The target is an HTH LytTR-type domain-containing protein from Bacteroidota.

Target sequence: MQSFFFIHLKGKFVRIDVKDIRYALSVAHHVKICVEQGTFIPHLSLKQLETILPVKSFCRVNRGTLVALNRIISFDKDEVVLKDIRFSFGDKYRKELEGKITVMLHQGGSSVKDVQSVAKKTSCAFQE

Starting antibody Fv, numbered sequentially along each chain: VH: QVQLQQWGAGLLKPSETLSLTCGVYGESISGQLWSWVRQPPGKRLEWIGEINDQGYSLYHPSLKSRVTISLDMSKNQFSLNLTSVTAADTAVYFCARNSPESNFAFDPWGQGTLVTVSS VL: DIQMTQSPSFVSASVGDRVTITCRASQGINNNLAWYQQKPGKAPKLVIYAASSLQSGVPSRFSGSGSGTEFTLTISSLQPEDFATYYCQHYIHGGSFGQGTKLEIK

Here is the predicted structure of the unmutated complex.
Amino acid sequence: MQSFFFIHLKGKFVRIDVKDIRYALSVAHHVKICVEQGTFIPHLSLKQLETILPVKSFCRVNRGTLVALNRIISFDKDEVVLKDIRFSFGDKYRKELEGKITVMLHQGGSSVKDVQSVAKKTSCAFQE
Amino acid sequence: QVQLQQWGAGLLKPSETLSLTCGVYGESISGQLWSWVRQPPGKRLEWIGEINDQGYSLYHPSLKSRVTISLDMSKNQFSLNLTSVTAADTAVYFCARNSPESNFAFDPWGQGTLVTVSS
Amino acid sequence: DIQMTQSPSFVSASVGDRVTITCRASQGINNNLAWYQQKPGKAPKLVIYAASSLQSGVPSRFSGSGSGTEFTLTISSLQPEDFATYYCQHYIHGGSFGQGTKLEIK
Repeated sequence: MQSFFFIHLKGKFVRIDVKDIRYALSVAHHVKICVEQGTFIPHLSLKQLETILPVKSFCRVNRGTLVALNRIISFDKDEVVLKDIRFSFGDKYRKELEGKITVMLHQGGSSVKDVQSVAKKTSCAFQE
Repeated sequence: QVQLQQWGAGLLKPSETLSLTCGVYGESISGQLWSWVRQPPGKRLEWIGEINDQGYSLYHPSLKSRVTISLDMSKNQFSLNLTSVTAADTAVYFCARNSPESNFAFDPWGQGTLVTVSS
Repeated sequence: DIQMTQSPSFVSASVGDRVTITCRASQGINNNLAWYQQKPGKAPKLVIYAASSLQSGVPSRFSGSGSGTEFTLTISSLQPEDFATYYCQHYIHGGSFGQGTKLEIK
């Protein structure tokens, strides 16, 4: 797993630390990479960025938005919420997010019986 | 050349909803990032929010509960709604393009609309 | 939130003078800094983006420098049309503007 990478900006290579990335947006022919202390706007596609980032740490939530999983505060059927921003949650992307995170169910015990009882209540289809 | 023209009612009473529209000419609104900014009389510029056509929006925390920015793809326009206005919302309101050619600095801007909220 | 502080707040200068305006960010913003010129009753006009890049159509007497937390705008030889208010802006988490520097004729 790479902890950092370089992007080309105006004739120099600029370091981006993966742990600092909060989210990234596709905007025209650029990607807006939002980190804790700034924004980088390289001439890259979101798809290119996605291929170099740790697949277990990031997730598309809609056509133009990639979020860091450790920055998600909450989500529901309509949106994904980070500290100071929210994104629409696209139907196509739910299975991917659900496959990358753990949801503790109501009455979450460690026994097989407890798991089955909670699963009946939620009726949601989560993928692993 | 991209040009922004804005319109909307400039005189409001307290508790009304501010509604402004920005028309985009010379470029498609699709795939781009669009902002609203305001400037109270004699004060600094204040960014209100930004939106794109792919589910991203961000609003200034102090306005988040009252503000909505919307896109109308068929008219190539975007709009600002600010509910429950007070005298503190009196300002010149500008639309702007977050320019990818200029590292997403604002270029161009709309001509500005003075919105006065009576006290 | 990242606070942007400009200095000075006010400059009185003559045509032909060299003027430098400073902008400081409360935390690092790399080169994500723009400068705008605003005349009374008009929309702001982009002058410098990415801390040091001159916007198309802006005279070469304008220049920007800095990175991280401290930035400057320099006008090397003032012209009558340069008397205006100048704002710096960062673009992080919704951006914010400095309080402005008013440049007036002496």

All structures and binding effects here are model predictions, and experiments might show otherwise.

Problem: The first candidate combines VH N98F, VH N103G and VL Y91E. VH N98 has no steady contact, VH N103 grazes target I41, and VL Y91 brushes target K32 and T39. Is predicted binding diminished?

Solution: No; it is greatly enhanced, and this candidate becomes the baseline. VH F98 packs against target I41, while VH G103 and VL E91 make no steady contact. VH P100 gains packing on target V27 and H30, and VH E101 on H30. VH F104 leaves target V27, and two hydrogen bonds disappear: VL S53 to target K10 and VL H93 to target R22. An aromatic ring plausibly suits the nonpolar I41, but the three changes share the credit.

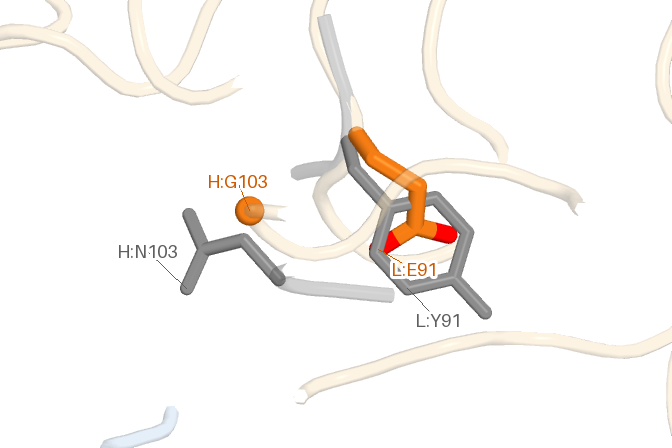
VL Y91E and VH N103G, with the old binder laid onto the new pose, show old side chains in gray and new in orange; target residues, blue in close-ups, are too distant to appear. Throughout, dashed lines are the polar contacts of just the one model drawn; the description keeps to bonds found in a majority of the models.

Problem: VH L33E replaces a leucine resting on target V27, and VL H93Y replaces a histidine with no steady contact. True or false: the pair would cost some predicted binding.

Solution: True, much is lost, and the baseline stands. The candidate has no reliable pose from which to read contacts. A charge beside the nonpolar V27 may be costly, though either change could be responsible.

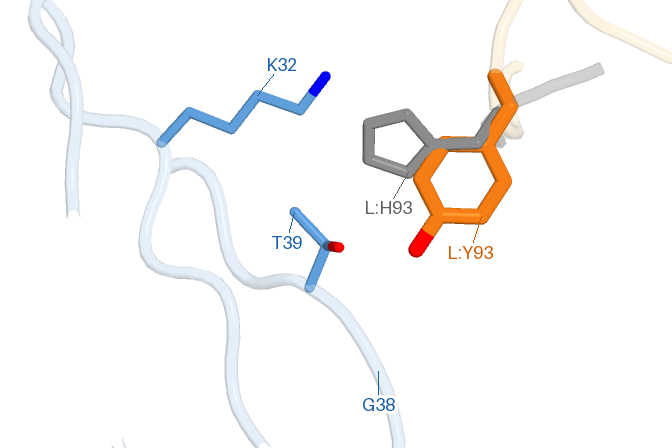
VL H93Y is laid onto the earlier pose, with target K32, G38 and T39.

Problem: VH L33G removes the side chain touching target V27, while VH L58W enlarges one that currently has no steady partner. Would the candidate be expected to bind any differently from the baseline?

Solution: Yes, far more weakly, so neither change is kept. Its placement on the target is uncertain. Glycine might leave a gap at V27, or tryptophan might crowd the interface.

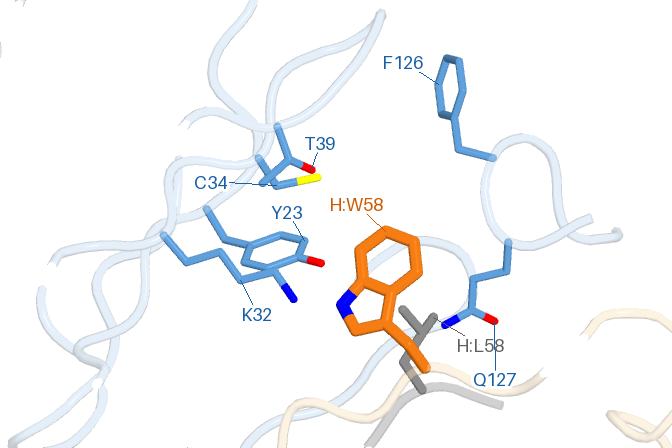
VH L58W is laid onto the earlier pose, with target Y23, K32, C34 and T39.

Problem: VH F98 packs against target I41. Is predicted binding diminished in the VH F98S variant?

Solution: Yes, diminished, and phenylalanine stays. Serine finds no steady contact and the pose shifts: VH F104 meets target V27 and K32, VL N32 gains a hydrogen bond to target T39, and VH E101 leaves target H30. This single change suggests that a small polar group cannot replace the ring's hydrophobic packing.

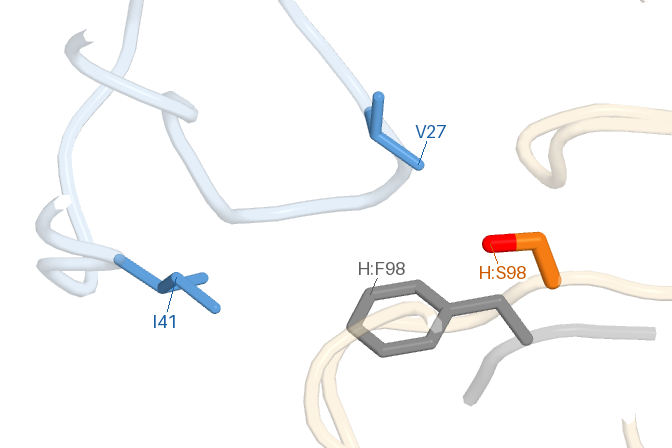
VH F98S is shown with target V27 and I41.

Problem: VH S30 grazes target R63, and VH G55 lies lightly against target R86, F87 and S88. True or false: VH S30T with VH G55Y would cost predicted binding.

Solution: True, a great deal is lost, and both are dropped. No dependable pose emerges. Tyrosine may be too bulky where glycine approaches the target strand, although its effect is not separated from the threonine's.

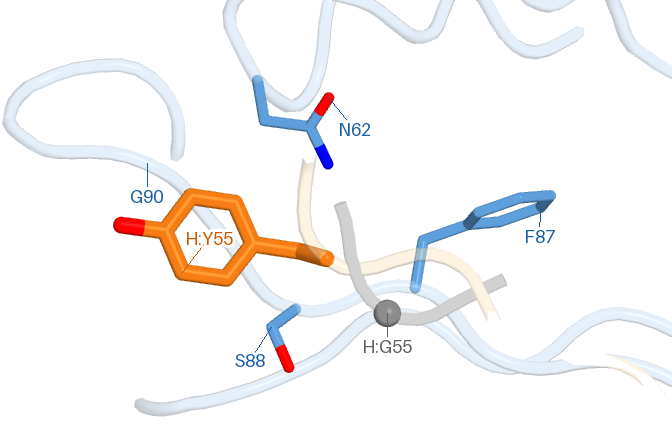
VH G55Y is shown with target N62, F87, S88 and G90.

Problem: VH L33V shortens the side chain on target V27 while keeping it nonpolar. Would modelled binding differ from the baseline's?

Solution: Yes, it is far weaker, and leucine stays. With no trustworthy pose the reason is tentative, but hydrophobicity alone seems insufficient. Valine branches nearer the backbone and may lack leucine's reach.

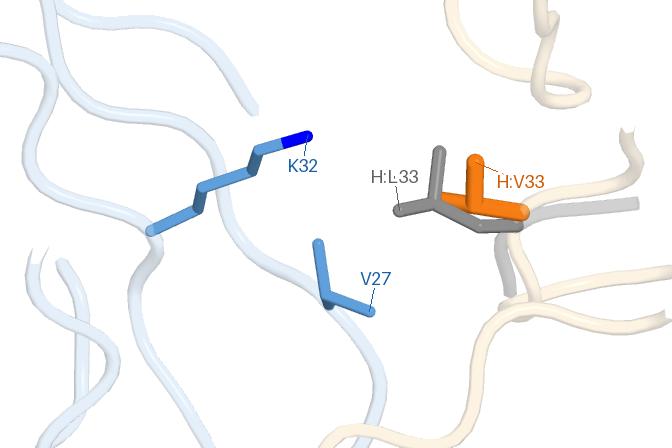
VH L33V is shown with target V27 and K32.

Problem: VH Y59L alters a residue with no steady contact, and VH F98Q replaces the ring on target I41. Is predicted binding diminished?

Solution: Yes, greatly, and the baseline holds. The binder cannot be placed with confidence. As with serine, a polar residue at VH 98 probably suits I41 poorly, but losing VH Y59 could also matter.

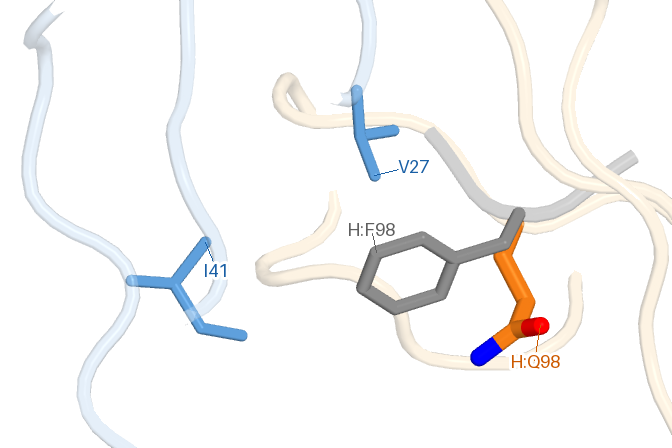
VH F98Q is shown with target V27 and I41.

Problem: VH F104 also packs against target I41. True or false: VH F104G would cost predicted binding.

Solution: False; it gains predicted binding and becomes the baseline. Glycine only brushes I41, and VH E101 leaves target H30, but the hydrogen bonds from VL S53 to target K10 and VL H93 to target R22 return. With VH F98 already covering I41, removing the second ring may let VL settle against the target.

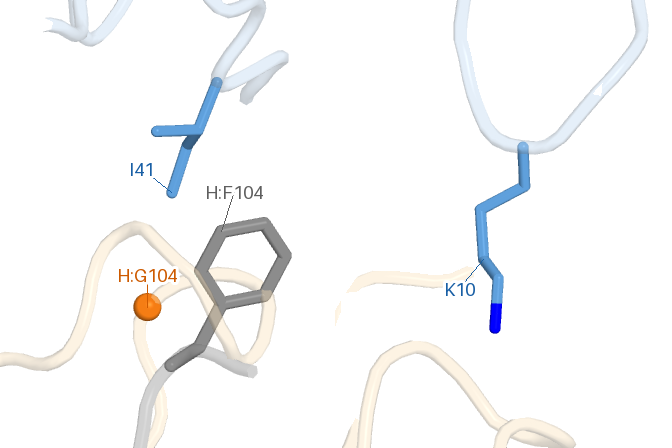
VH F104G is shown with target K10 and I41.

Problem: VH L33G is now paired with VL G28R. The leucine rests on target V27, and VL G28 grazes target Q37. Would predicted binding differ from the baseline's?

Solution: Yes, it is far weaker, and the pair is discarded. VH G33 scarcely reaches V27, and VL R28 still only grazes Q37. VH N52, D53 and Q54 gain hydrogen bonds involving backbone atoms with target S26, R63 and G64, respectively. However, VH Y56 loses its packing on target I85, as does VH P100 on V27. The new bonds apparently cannot repay the lost nonpolar contact.

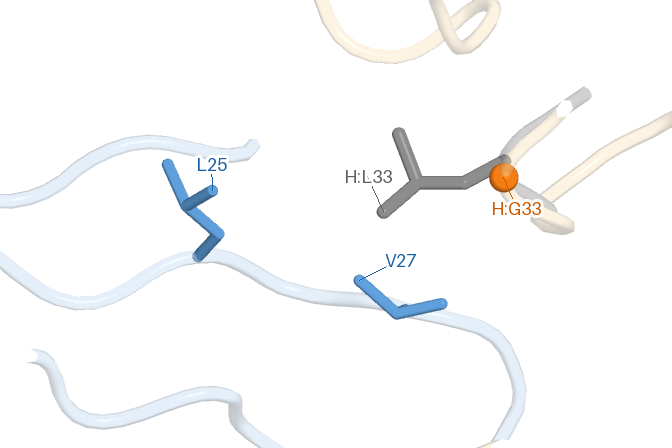
VH L33G is shown with target L25 and V27.

Problem: VH G31 shares a backbone hydrogen bond with target A28, VH Y56 covers target L25, I85 and F87, and VL H93 hydrogen-bonds to target R22. Is predicted binding diminished by VH G31L, VH Y56S and VL H93Q together?

Solution: Yes, diminished, so none is kept. VH L31 preserves the backbone bond, but VH S56 packs only against F87, and VL Q93 merely brushes target R22 and D84. Less cover for the hydrophobic patch and the missing hydrogen bond are both plausible causes.

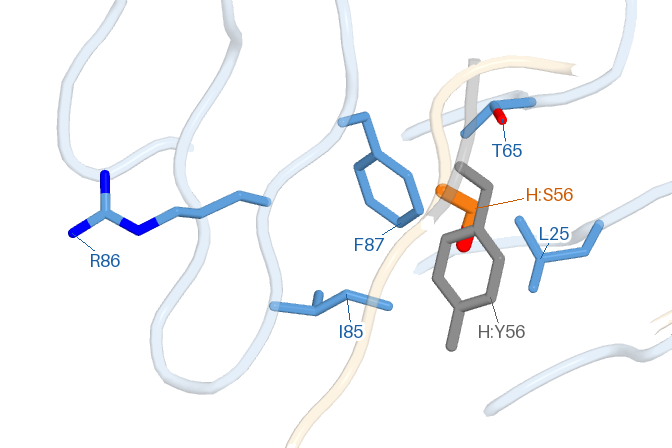
VH Y56S is shown with target L25, T65, I85, R86 and F87.

Problem: VH N52 makes glancing contact with target S26. True or false: VH N52L would cost predicted binding.

Solution: True, some is lost, and asparagine stays. Leucine only skims target S26 and V27, while VH L33 loses its packing on V27. At target K10, packing by VL Y49 replaces the hydrogen bond from VL S53. The new leucine may disturb VH L33 without taking over its role.

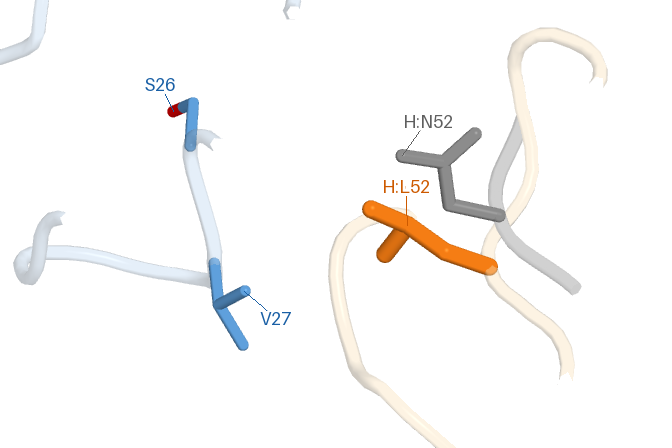
VH N52L is shown with target S26 and V27.

Problem: VH Y56P replaces the tyrosine lying on target L25, I85 and F87. Would the candidate be expected to bind any differently from the baseline?

Solution: Yes, far more weakly, and it is set aside. Proline packs against the same three residues, and only the bond from VL S53 to target K10 disappears, so the contacts hardly explain so large a drop. Proline's smaller surface or constrained backbone may contribute.

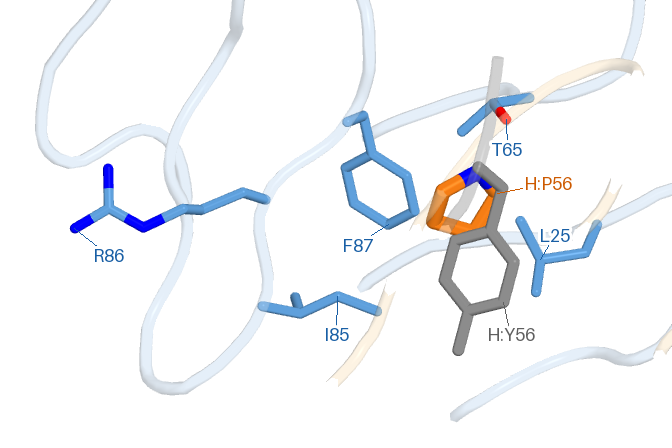
VH Y56P is shown with target L25, T65, I85, R86 and F87.

Problem: VH L33Y puts an aromatic ring in place of the leucine on target V27. Is predicted binding diminished?

Solution: Yes, sharply, and the baseline is unchanged. No reliable pose is found. Since both valine and tyrosine fail as single changes, this site seems to need leucine's particular size and shape.

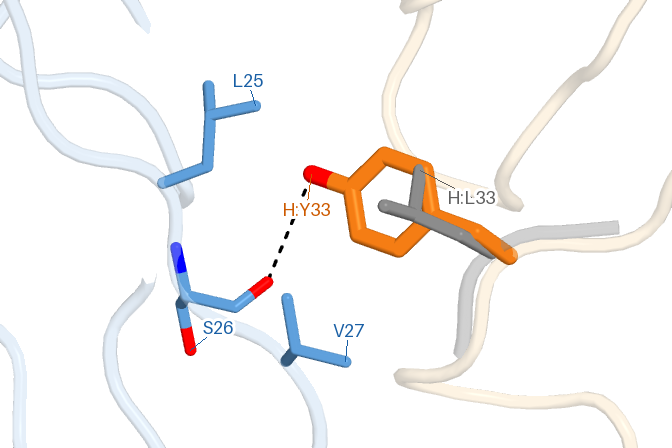
VH L33Y is shown with target L25, S26 and V27.

Problem: VH G31 bonds to the backbone of target A28, VH Y56 covers target L25, I85 and F87, and VL N30 grazes target Q37 and F40. True or false: VH G31P, VH Y56W and VL N30F together would cost predicted binding.

Solution: True, much is lost, and all three are dropped. VH P31 keeps the bond and adds packing on A28, VL F30 lies against target V35, Q37 and F40, and VH W56 holds L25 and F87 but loses I85. That loss may matter, but with so much packing added, the contacts do not explain the result well.

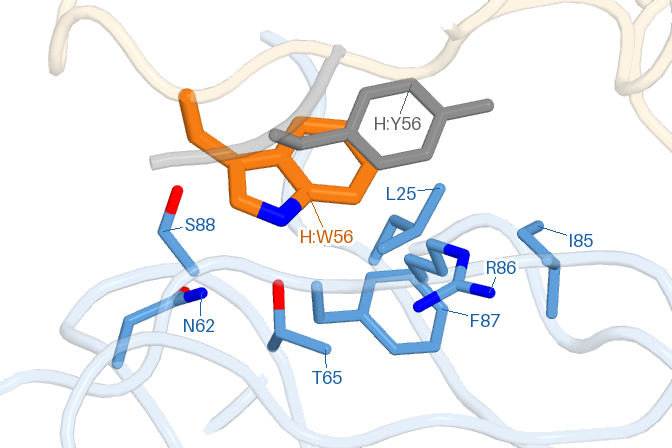
VH Y56W is shown with target residues including L25, I85 and F87.

Problem: VH Q54M changes a residue resting on target G64, and VL N32D changes one that hydrogen-bonds to the backbone of target T39. Would predicted binding differ from the baseline's?

Solution: Yes, it is stronger, and both changes enter the baseline. VH M54 packs against target S26, R63 and G64 and makes a backbone hydrogen bond to target N62, while VL D32 only brushes T39. Flexible, nonpolar methionine plausibly fits this surface better, though neither change is tested alone.

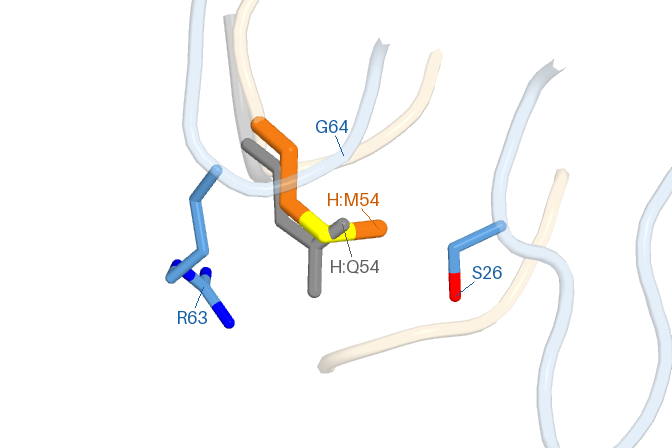
VH Q54M is shown with target S26, R63 and G64.

Problem: VH S30 grazes target R63, VH G55 now shares a backbone hydrogen bond with target S88, and VH L58 rests on target I85. Is predicted binding diminished by VH S30R, G55P and L58I together?

Solution: Yes, diminished, and the baseline stands. VH R30 has no steady contact, and VH I58 stays on I85. VH P55 gives up S88 to pack against and hydrogen-bond with target N62, while VH M54 loses its own bond to N62. Proline, rigid and lacking a backbone NH, may spoil pairing with the target strand.

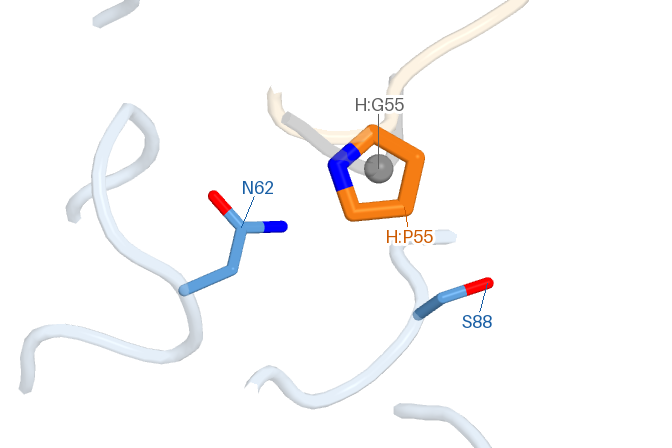
VH G55P is shown with target N62 and S88.

The best design overall carries VH Q54M, N98F, N103G and F104G with VL N32D and Y91E. It is predicted to bind far better than the start, through a confidently modelled interface.

Final design: VH: QVQLQQWGAGLLKPSETLSLTCGVYGESISGQLWSWVRQPPGKRLEWIGEINDMGYSLYHPSLKSRVTISLDMSKNQFSLNLTSVTAADTAVYFCARFSPESGGAFDPWGQGTLVTVSS VL: DIQMTQSPSFVSASVGDRVTITCRASQGINNDLAWYQQKPGKAPKLVIYAASSLQSGVPSRFSGSGSGTEFTLTISSLQPEDFATYYCQHEIHGGSFGQGTKLEIK

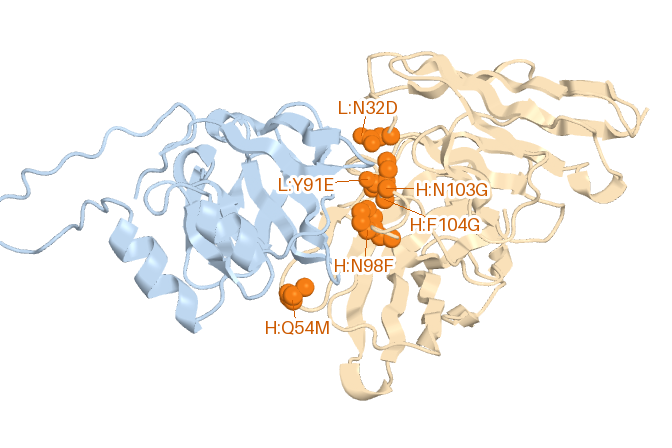
The final complex shows the target in pale blue and the binder in pale orange, with side chains that differ from the start as orange spheres.

For this target, the predictions favor well-fitted nonpolar side chains on two patches. At the first, VH L33 meets target V27, VH F98 covers target V27, K32 and I41, and VH P100 rests on target V27 and H30. Beside them, glycine is preferred to a second phenylalanine at VH 104. At the second patch, VH Y56 spans target L25, I85 and F87, with VH L58 also on I85. Nearby, VH M54 lies along target S26, R63 and G64.

The favored design also keeps backbone hydrogen bonds from VH G31, M54 and G55 to target A28, N62 and S88, respectively. Its acidic side chains meet the target's basic ones: VH E50 and VL E91 pair with K32, and VH D53 with R63. VL H93 hydrogen-bonds to target Y23 and packs against it and C34.

The predictions argue against resizing VH L33, making VH 98 polar, and placing leucine at VH 52 or proline at VH 56. Less directly, through combined changes, they also disfavor serine or tryptophan at VH 56 and tyrosine or proline at VH 55. Extra contacts elsewhere do not appear to make up for a poorer fit on the two patches.